# Side-chain substitutions in a nanobody against an HTH arsR-type protein

The target is an HTH arsR-type domain-containing protein from Streptomycetaceae.

Target sequence: MEQRGHEDQDLAVVLHALGDPVRLALVRRMAEDGESACSPDGVDVPRSTLSNHWRILREAGITQTRRIGKARVMALRRADLDARFPGLLAAVLAEGRR

Starting nanobody, numbered sequentially along the chain: EVQLLESGGGEVQPGGSLRLSCAASGFTISKNIMHWYRQAPGKQREWVSTILRRGTTQYASSVKGRFTISRDNAKNTLYLQMSSLRAEDTAVYYCAKDTFSNGGPESEIYWGQGTLVTVKP

The predicted pose of the binder on its target:
Amino acid sequence: MEQRGHEDQDLAVVLHALGDPVRLALVRRMAEDGESACSPDGVDVPRSTLSNHWRILREAGITQTRRIGKARVMALRRADLDARFPGLLAAVLAEGRR
Amino acid sequence: EVQLLESGGGEVQPGGSLRLSCAASGFTISKNIMHWYRQAPGKQREWVSTILRRGTTQYASSVKGRFTISRDNAKNTLYLQMSSLRAEDTAVYYCAKDTFSNGGPESEIYWGQGTLVTVKP
Repeated sequence: MEQRGHEDQDLAVVLHALGDPVRLALVRRMAEDGESACSPDGVDVPRSTLSNHWRILREAGITQTRRIGKARVMALRRADLDARFPGLLAAVLAEGRR
Repeated sequence: EVQLLESGGGEVQPGGSLRLSCAASGFTISKNIMHWYRQAPGKQREWVSTILRRGTTQYASSVKGRFTISRDNAKNTLYLQMSSLRAEDTAVYYCAKDTFSNGGPESEIYWGQGTLVTVKP
């Protein structure tokens, strides 16, 4: 059964979700690595803050989550985002690097 | 076309070691999330270990510190090094490919045929 991603993605919500340095770092990491664990190395924020960042990205339709045992792994909904908002994610990933 | 062929199972004494191998064909191991699962007689299949595309590893609490997942990308082969084996580790061990990432709410998991590990009491 396929998710109804395009109908649930809103540009203003997506841009708001991307408007945070921590969330941008998470997005860039997933773009480089293909996925991220819940608590990736090098993201030094409290766990509750990080959980909230993941929630914001998920609710904006930017990420999807897979449970693996008791752990969760996050990945970009890159194909959906590129189809719905051509060029948006590419521009975000090209900005300023690091 | 996707095939996962586990090997290296066998009978071992408690405290012993085994190395399981999973030869993959039809896809590239390093471009996928890969798992080991196991199924003891009469029990549900349970997750054992995962290696992410970047190489980050994860383990079930019951095996952490005793089992090591790894891969050889040149040989397209996944490994599970098992040490300090216990009777409760007796199970059929399965290699699994996880296609998580592509647009849907769930991904497909492709399973191997399994290899039996028996730890004698």

All structures, and the effect of every substitution, are computed predictions rather than measurements.

## CDR2 beside the target's strands

Step 1. Variant L52F, assessed against the target, shows a predicted gain in affinity. Binder L52, in CDR2, rests against target E35 and V73. Phenylalanine keeps both contacts and also reaches target I68, so the larger ring probably covers more of this nonpolar patch. Although binder H35 and W47 lose their packing against target I68, as does binder R53 against target E35, the variant becomes the current lead.

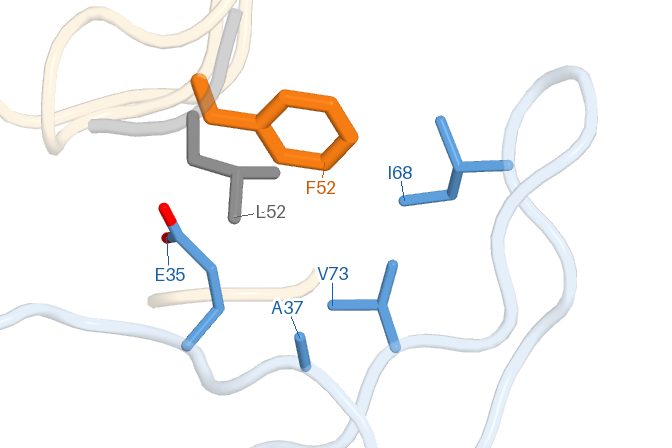
L52F near target E35, I68 and V73, with the old side chain in gray, the new one in orange and target residues in blue. Dashes in these pictures mark polar contacts in a single prediction; only those that persist from model to model count as bonds in the text.

## Contacts across CDR2 and CDR3

Step 2. According to the model, Q58F+F100I+G103W greatly decreases binding. In the current lead, binder Q58 in CDR2 hydrogen-bonds to the backbone of target K70. In CDR3, F100 lies across target Q64, T65, R66, V73, M74 and A75, while G103 grazes target Q64 and L76 through A79. The variant cannot be placed reliably on the target. Losing the broad ring or crowding the glycine site could each be responsible.

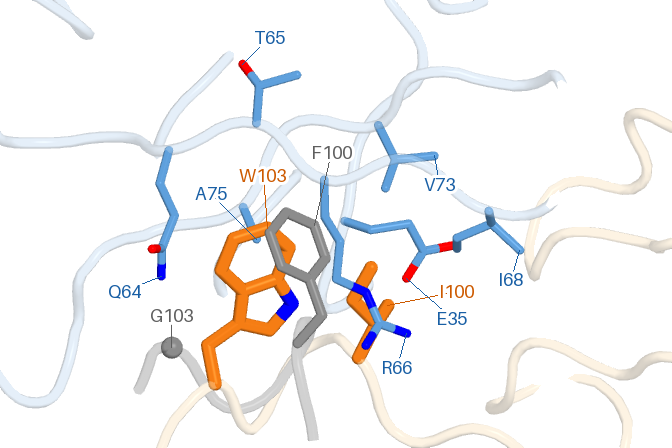
G103W and F100I, with target Q64, T65, R66, V73 and A75.

Step 3. R53L+D98Y+G104R is expected to bind far more poorly than the current lead. Binder R53 hydrogen-bonds to target E35 and binder G104 to target Q64, both through backbone atoms, while D98 in CDR3 forms a salt bridge with target R66. No dependable complex emerges for the variant. Removing an acid and adding an arginine plausibly makes CDR3 a worse partner for target R66.

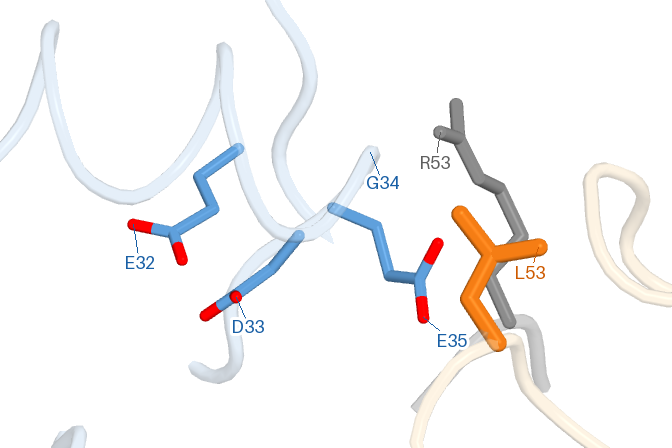
R53L, laid onto the earlier design's pose, beside target E32, D33, G34 and E35.

Step 4. For F100W+S101V+S107E, the prediction is a large loss in affinity. Binder F100 covers the target's strands, S101 touches target G34 and S107 hydrogen-bonds to target R66. The new contacts are uncertain. Glutamate could in principle pair with that arginine, but all three CDR3 side chains grow, and the loop may no longer fit.

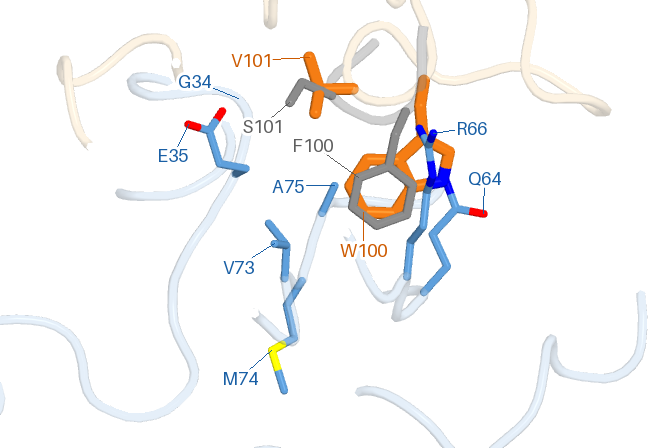
F100W and S101V, with target G34, Q64, R66, V73 and A75.

Step 5. The model indicates that R53P sharply decreases binding. Binder R53 sits against target G34 and makes its backbone hydrogen bond with target E35, whereas the proline variant finds no convincing position. Proline removes the positive charge, lacks an amide hydrogen and restricts the backbone, any of which could spoil the fit of CDR2 to this acidic loop.

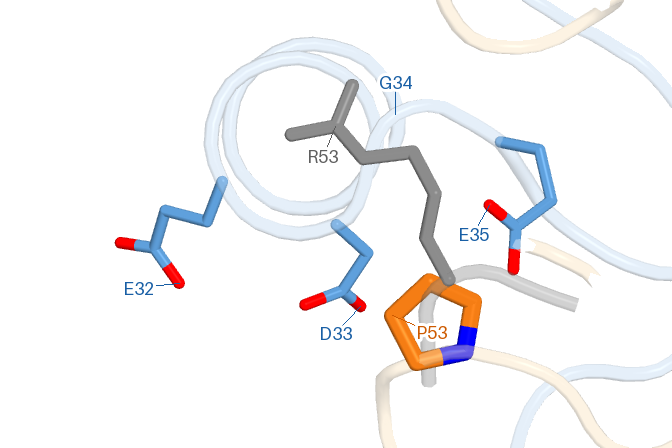
R53P beside target E32, D33, G34 and E35.

Step 6. With P105N, predicted binding is on par with the current lead. Binder P105, in CDR3, only brushes target Q64 and D80, and asparagine does the same. Exchanging a rigid ring for a polar amide seems to matter little at the rim of the interface. The substitution is not carried forward.

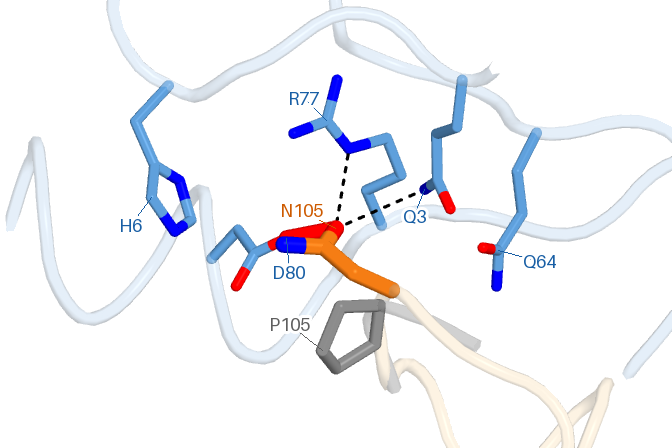
P105N, with target Q64, R77 and D80.

Step 7. Variant R53F shows a computed loss in affinity. Phenylalanine retains the backbone hydrogen bond to target E35 and extends the packing from target G34 to D33 and E35. Elsewhere, binder K64 comes close to the like charge of target K70. More contact is therefore not always better: an acidic loop probably prefers a positive neighbor to a nonpolar ring, and the two lysines may add some repulsion.

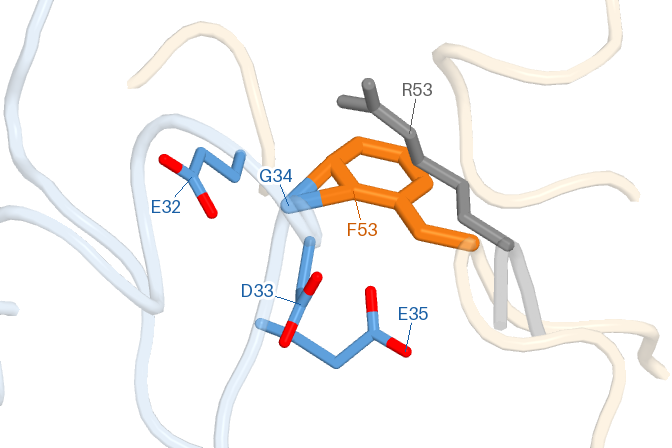
R53F beside target E32, D33, G34 and E35.

Step 8. In the model, F100W+G103A+S107T greatly weakens binding. The substitutions affect the binder's ring on the target strands, its glycine near target A79 and its hydrogen bond to target R66, and they leave no trustworthy arrangement to inspect. Each looks conservative, yet each adds bulk. F100W also appears in step 4, which casts suspicion on tryptophan without isolating its effect.

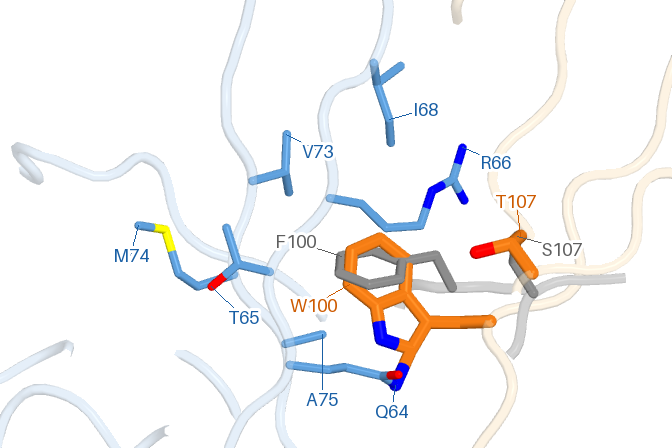
F100W and S107T, with target Q64, R66, V73 and A75.

Step 9. A binder carrying R54T is expected to bind about as well as the current lead. Binder R54, in CDR2, forms a salt bridge with target D33 but also lies near the positive target R29. Threonine still touches target D33 and makes hydrogen bonds to target E35, one involving backbone. Binder G103 also gains a backbone-to-backbone hydrogen bond with target A79. The new bonds and reduced repulsion may offset the lost salt bridge. The current lead keeps R54.

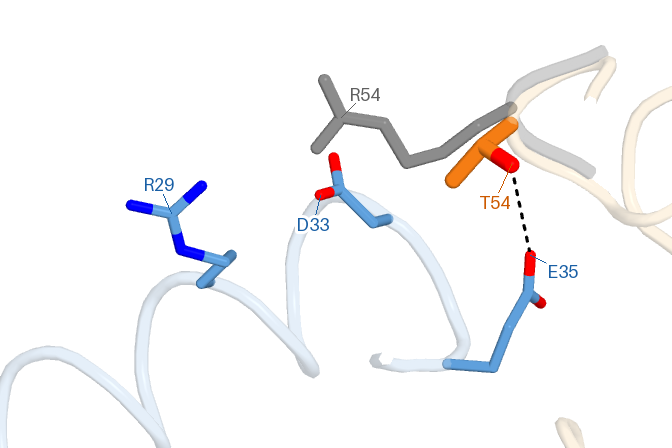
R54T, with target R29, D33 and E35.

Step 10. Variant I33Y+R53Y+Q58V gives a large predicted drop in affinity. Binder I33, in CDR1, makes only glancing contact with target E35 and I68, R53 meets the acidic loop, and Q58 bonds to the backbone of target K70. The variant's placement is unresolved. Tyrosine at binder position 53 may share the drawback of phenylalanine in step 7, and valine cannot make a side-chain hydrogen bond.

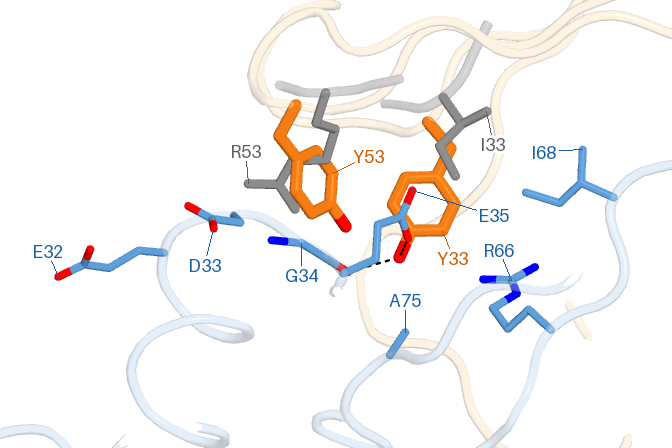
R53Y and I33Y, with target D33, G34, E35 and I68.

Step 11. As modelled, R53S+S101D+G103T strongly decreases binding. Binder R53 and S101 both touch target G34, and G103 skims the target surface, but what replaces these contacts is unclear. Removing a positive charge and adding a negative one near target D33 and E35 is probably unfavorable. Threonine may also constrain CDR3 where glycine leaves it free.

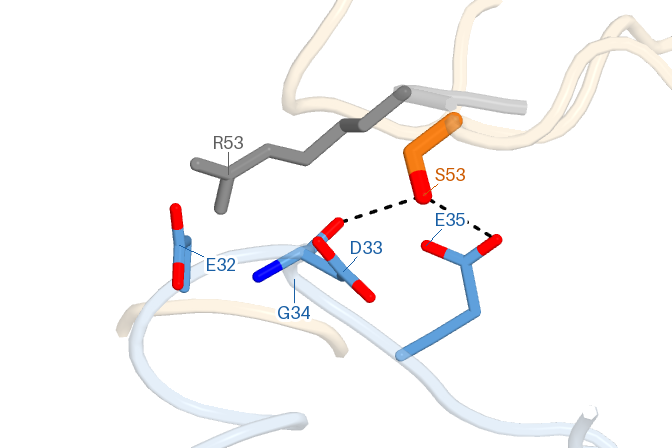
R53S beside target E32, D33, G34 and E35.

Step 12. F100N is predicted to make a much poorer binder than the current lead. Phenylalanine spans two target strand segments, Q64 through R66 and V73 through A75, and with asparagine the model settles on no reliable complex. Because this substitution stands alone, it shows that the position matters in its own right. A small polar amide presumably cannot replace the broad, flat surface of the ring.

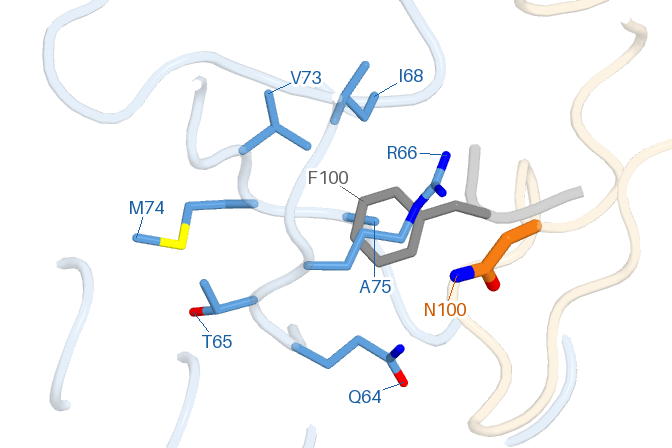
F100N, with target Q64, T65, R66, V73, M74 and A75.

Step 13. For T50Y+R53N+G103D, computed affinity falls steeply. Binder T50, in CDR2, leans on target I68, R53 adjoins target G34 and E35, and G103 passes close to target A79. The variant has no well-defined binding geometry. Loss of the arginine is again a candidate cause, as is the added bulk at the other two sites.

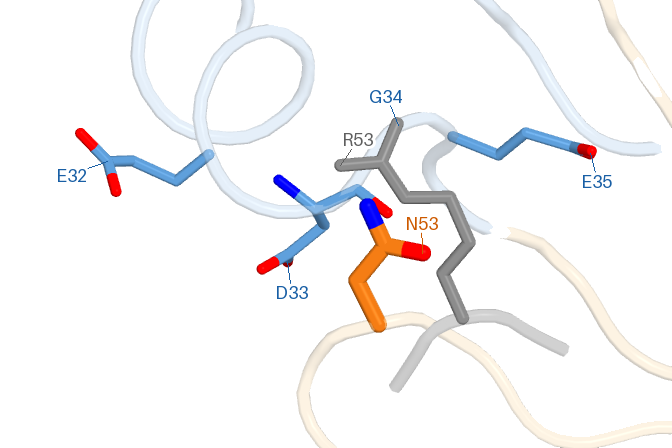
R53N beside target E32, D33, G34 and E35.

## Around target R66 and the adjoining turn

Step 14. According to the model, S107V leaves binding essentially unaffected. The hydrogen bond from binder S107 to target R66 gives way to packing between valine and the same arginine. That bond appears dispensable, at least when a small side chain maintains the contact. The current lead retains serine.

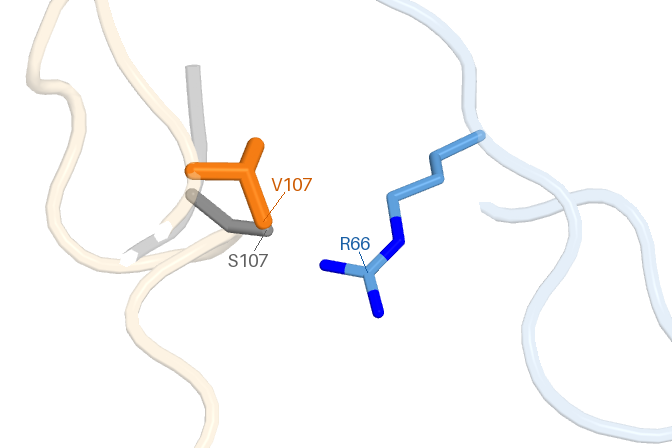
S107V beside target R66.

Step 15. D98I+T99V+E106R is expected to bind much more weakly than the current lead. Of these CDR3 residues, D98 pairs with target R66, T99 has no consistent target contact, and E106 hardly reaches target Q64. The variant's contacts cannot be assigned. As in step 3, the salt-bridging acid disappears and the loop grows more positive, which should suit a target arginine poorly.

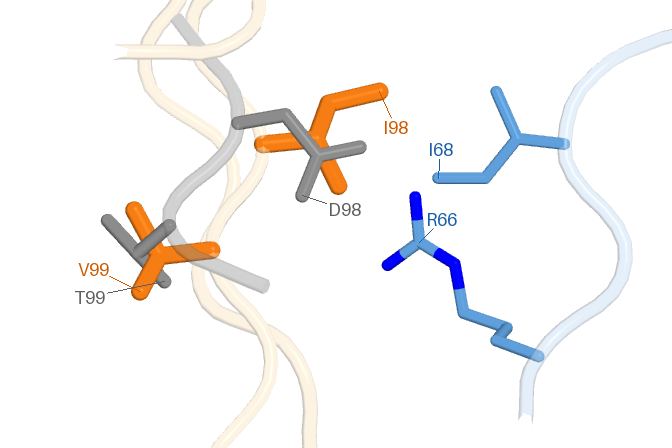
D98I and T99V, laid onto the earlier design's pose, with target R66 and I68.

Step 16. Variant Q58D+D98E+G103M shows a large predicted loss in affinity, with no credible bound structure. Aspartate cannot donate a hydrogen bond to the backbone of target K70 as glutamine can. Glutamate preserves the charge facing target R66 but changes its reach, and methionine adds a long side chain where binder G103 skirts the target. Their separate contributions are unknown.

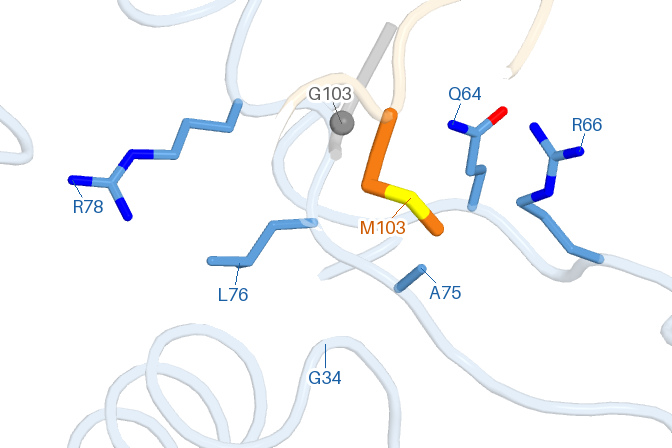
G103M, with target Q64, A75, L76 and R78.

Step 17. The model indicates that F52L+Q58F+S101G greatly increases binding, and this variant becomes the current lead. Binder position 58 trades its hydrogen bond to target K70 for packing against target A71 and V73. The restored L52 keeps target E35 and V73 but releases target I68, which binder framework residue W47 touches again. Binder G101 only grazes target G34 and A75, where serine rested on G34. Binder R53 regains its packing and salt bridge with target E35, while binder R54 stops packing against target D33.

Burial of the new ring is an attractive explanation, although the smaller residues at binder positions 52 and 101 may also help the loops settle. Q58F is present in step 2 as well, with the opposite outcome, so the accompanying substitutions matter.

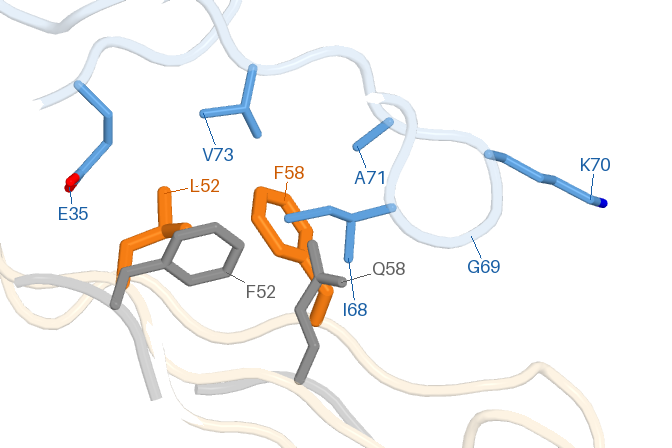
F52L and Q58F, with target E35, I68, K70, A71 and V73.

Step 18. With D98Y+F100E+S107Q, predicted binding is far poorer than that of the current lead, which stays unchanged. All three original binder residues contact target R66, through a salt bridge, packing and a hydrogen bond respectively. The variant cannot be positioned with confidence. Given step 12, losing the ring may be enough, and removing the acid at position 98 probably compounds the damage.

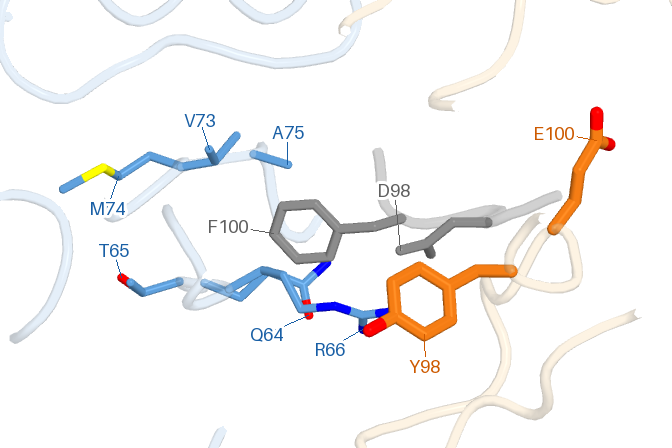
F100E and D98Y, laid onto the earlier design's pose, with target Q64, R66, V73 and A75.

## The interface as a whole

The best design is the variant from step 17, which is predicted to bind far better than the start. Because F52L reverses step 1, it differs from the starting nanobody only by Q58F+S101G.

Final sequence: EVQLLESGGGEVQPGGSLRLSCAASGFTISKNIMHWYRQAPGKQREWVSTILRRGTTFYASSVKGRFTISRDNAKNTLYLQMSSLRAEDTAVYYCAKDTFGNGGPESEIYWGQGTLVTVKP

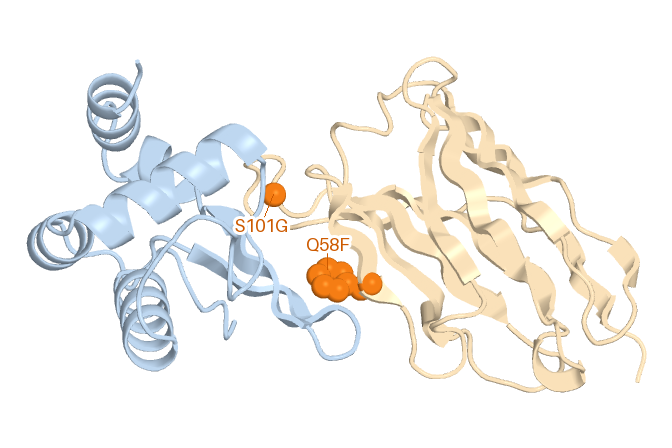
The whole final complex, with the target in pale blue, the binder in pale orange and the side chains that differ from the start as orange spheres.

The modelled interface is a confident one. Over the target's strands, the predictions favor largely nonpolar packing. Binder F100 spans two strand segments, F58 covers target A71 and V73, L52 meets target E35 and V73, and W47 and T50 rest on target I68. The best combination joins F58 with L52 and G101, although phenylalanine is preferred at position 52 when the binder carries Q58 and S101.

Around this packing, the predictions favor complementary charges: binder R53 against target E35, and binder D98 against target R66. Single substitutions support the arginine, whereas the case for the aspartate rests on its salt bridge and on combined substitutions. Glycine is the safest choice at binder position 103, whose backbone bonds to that of target A79, though it too is never changed alone. The binder has more freedom at positions 54, 105 and 107, which accept threonine, asparagine and valine respectively with little predicted effect.

The predictions argue most directly against proline or phenylalanine at binder position 53 and a small polar residue such as asparagine at 100. More tentatively, they disfavor making CDR3 more positive near target R66 or enlarging several of its side chains at once.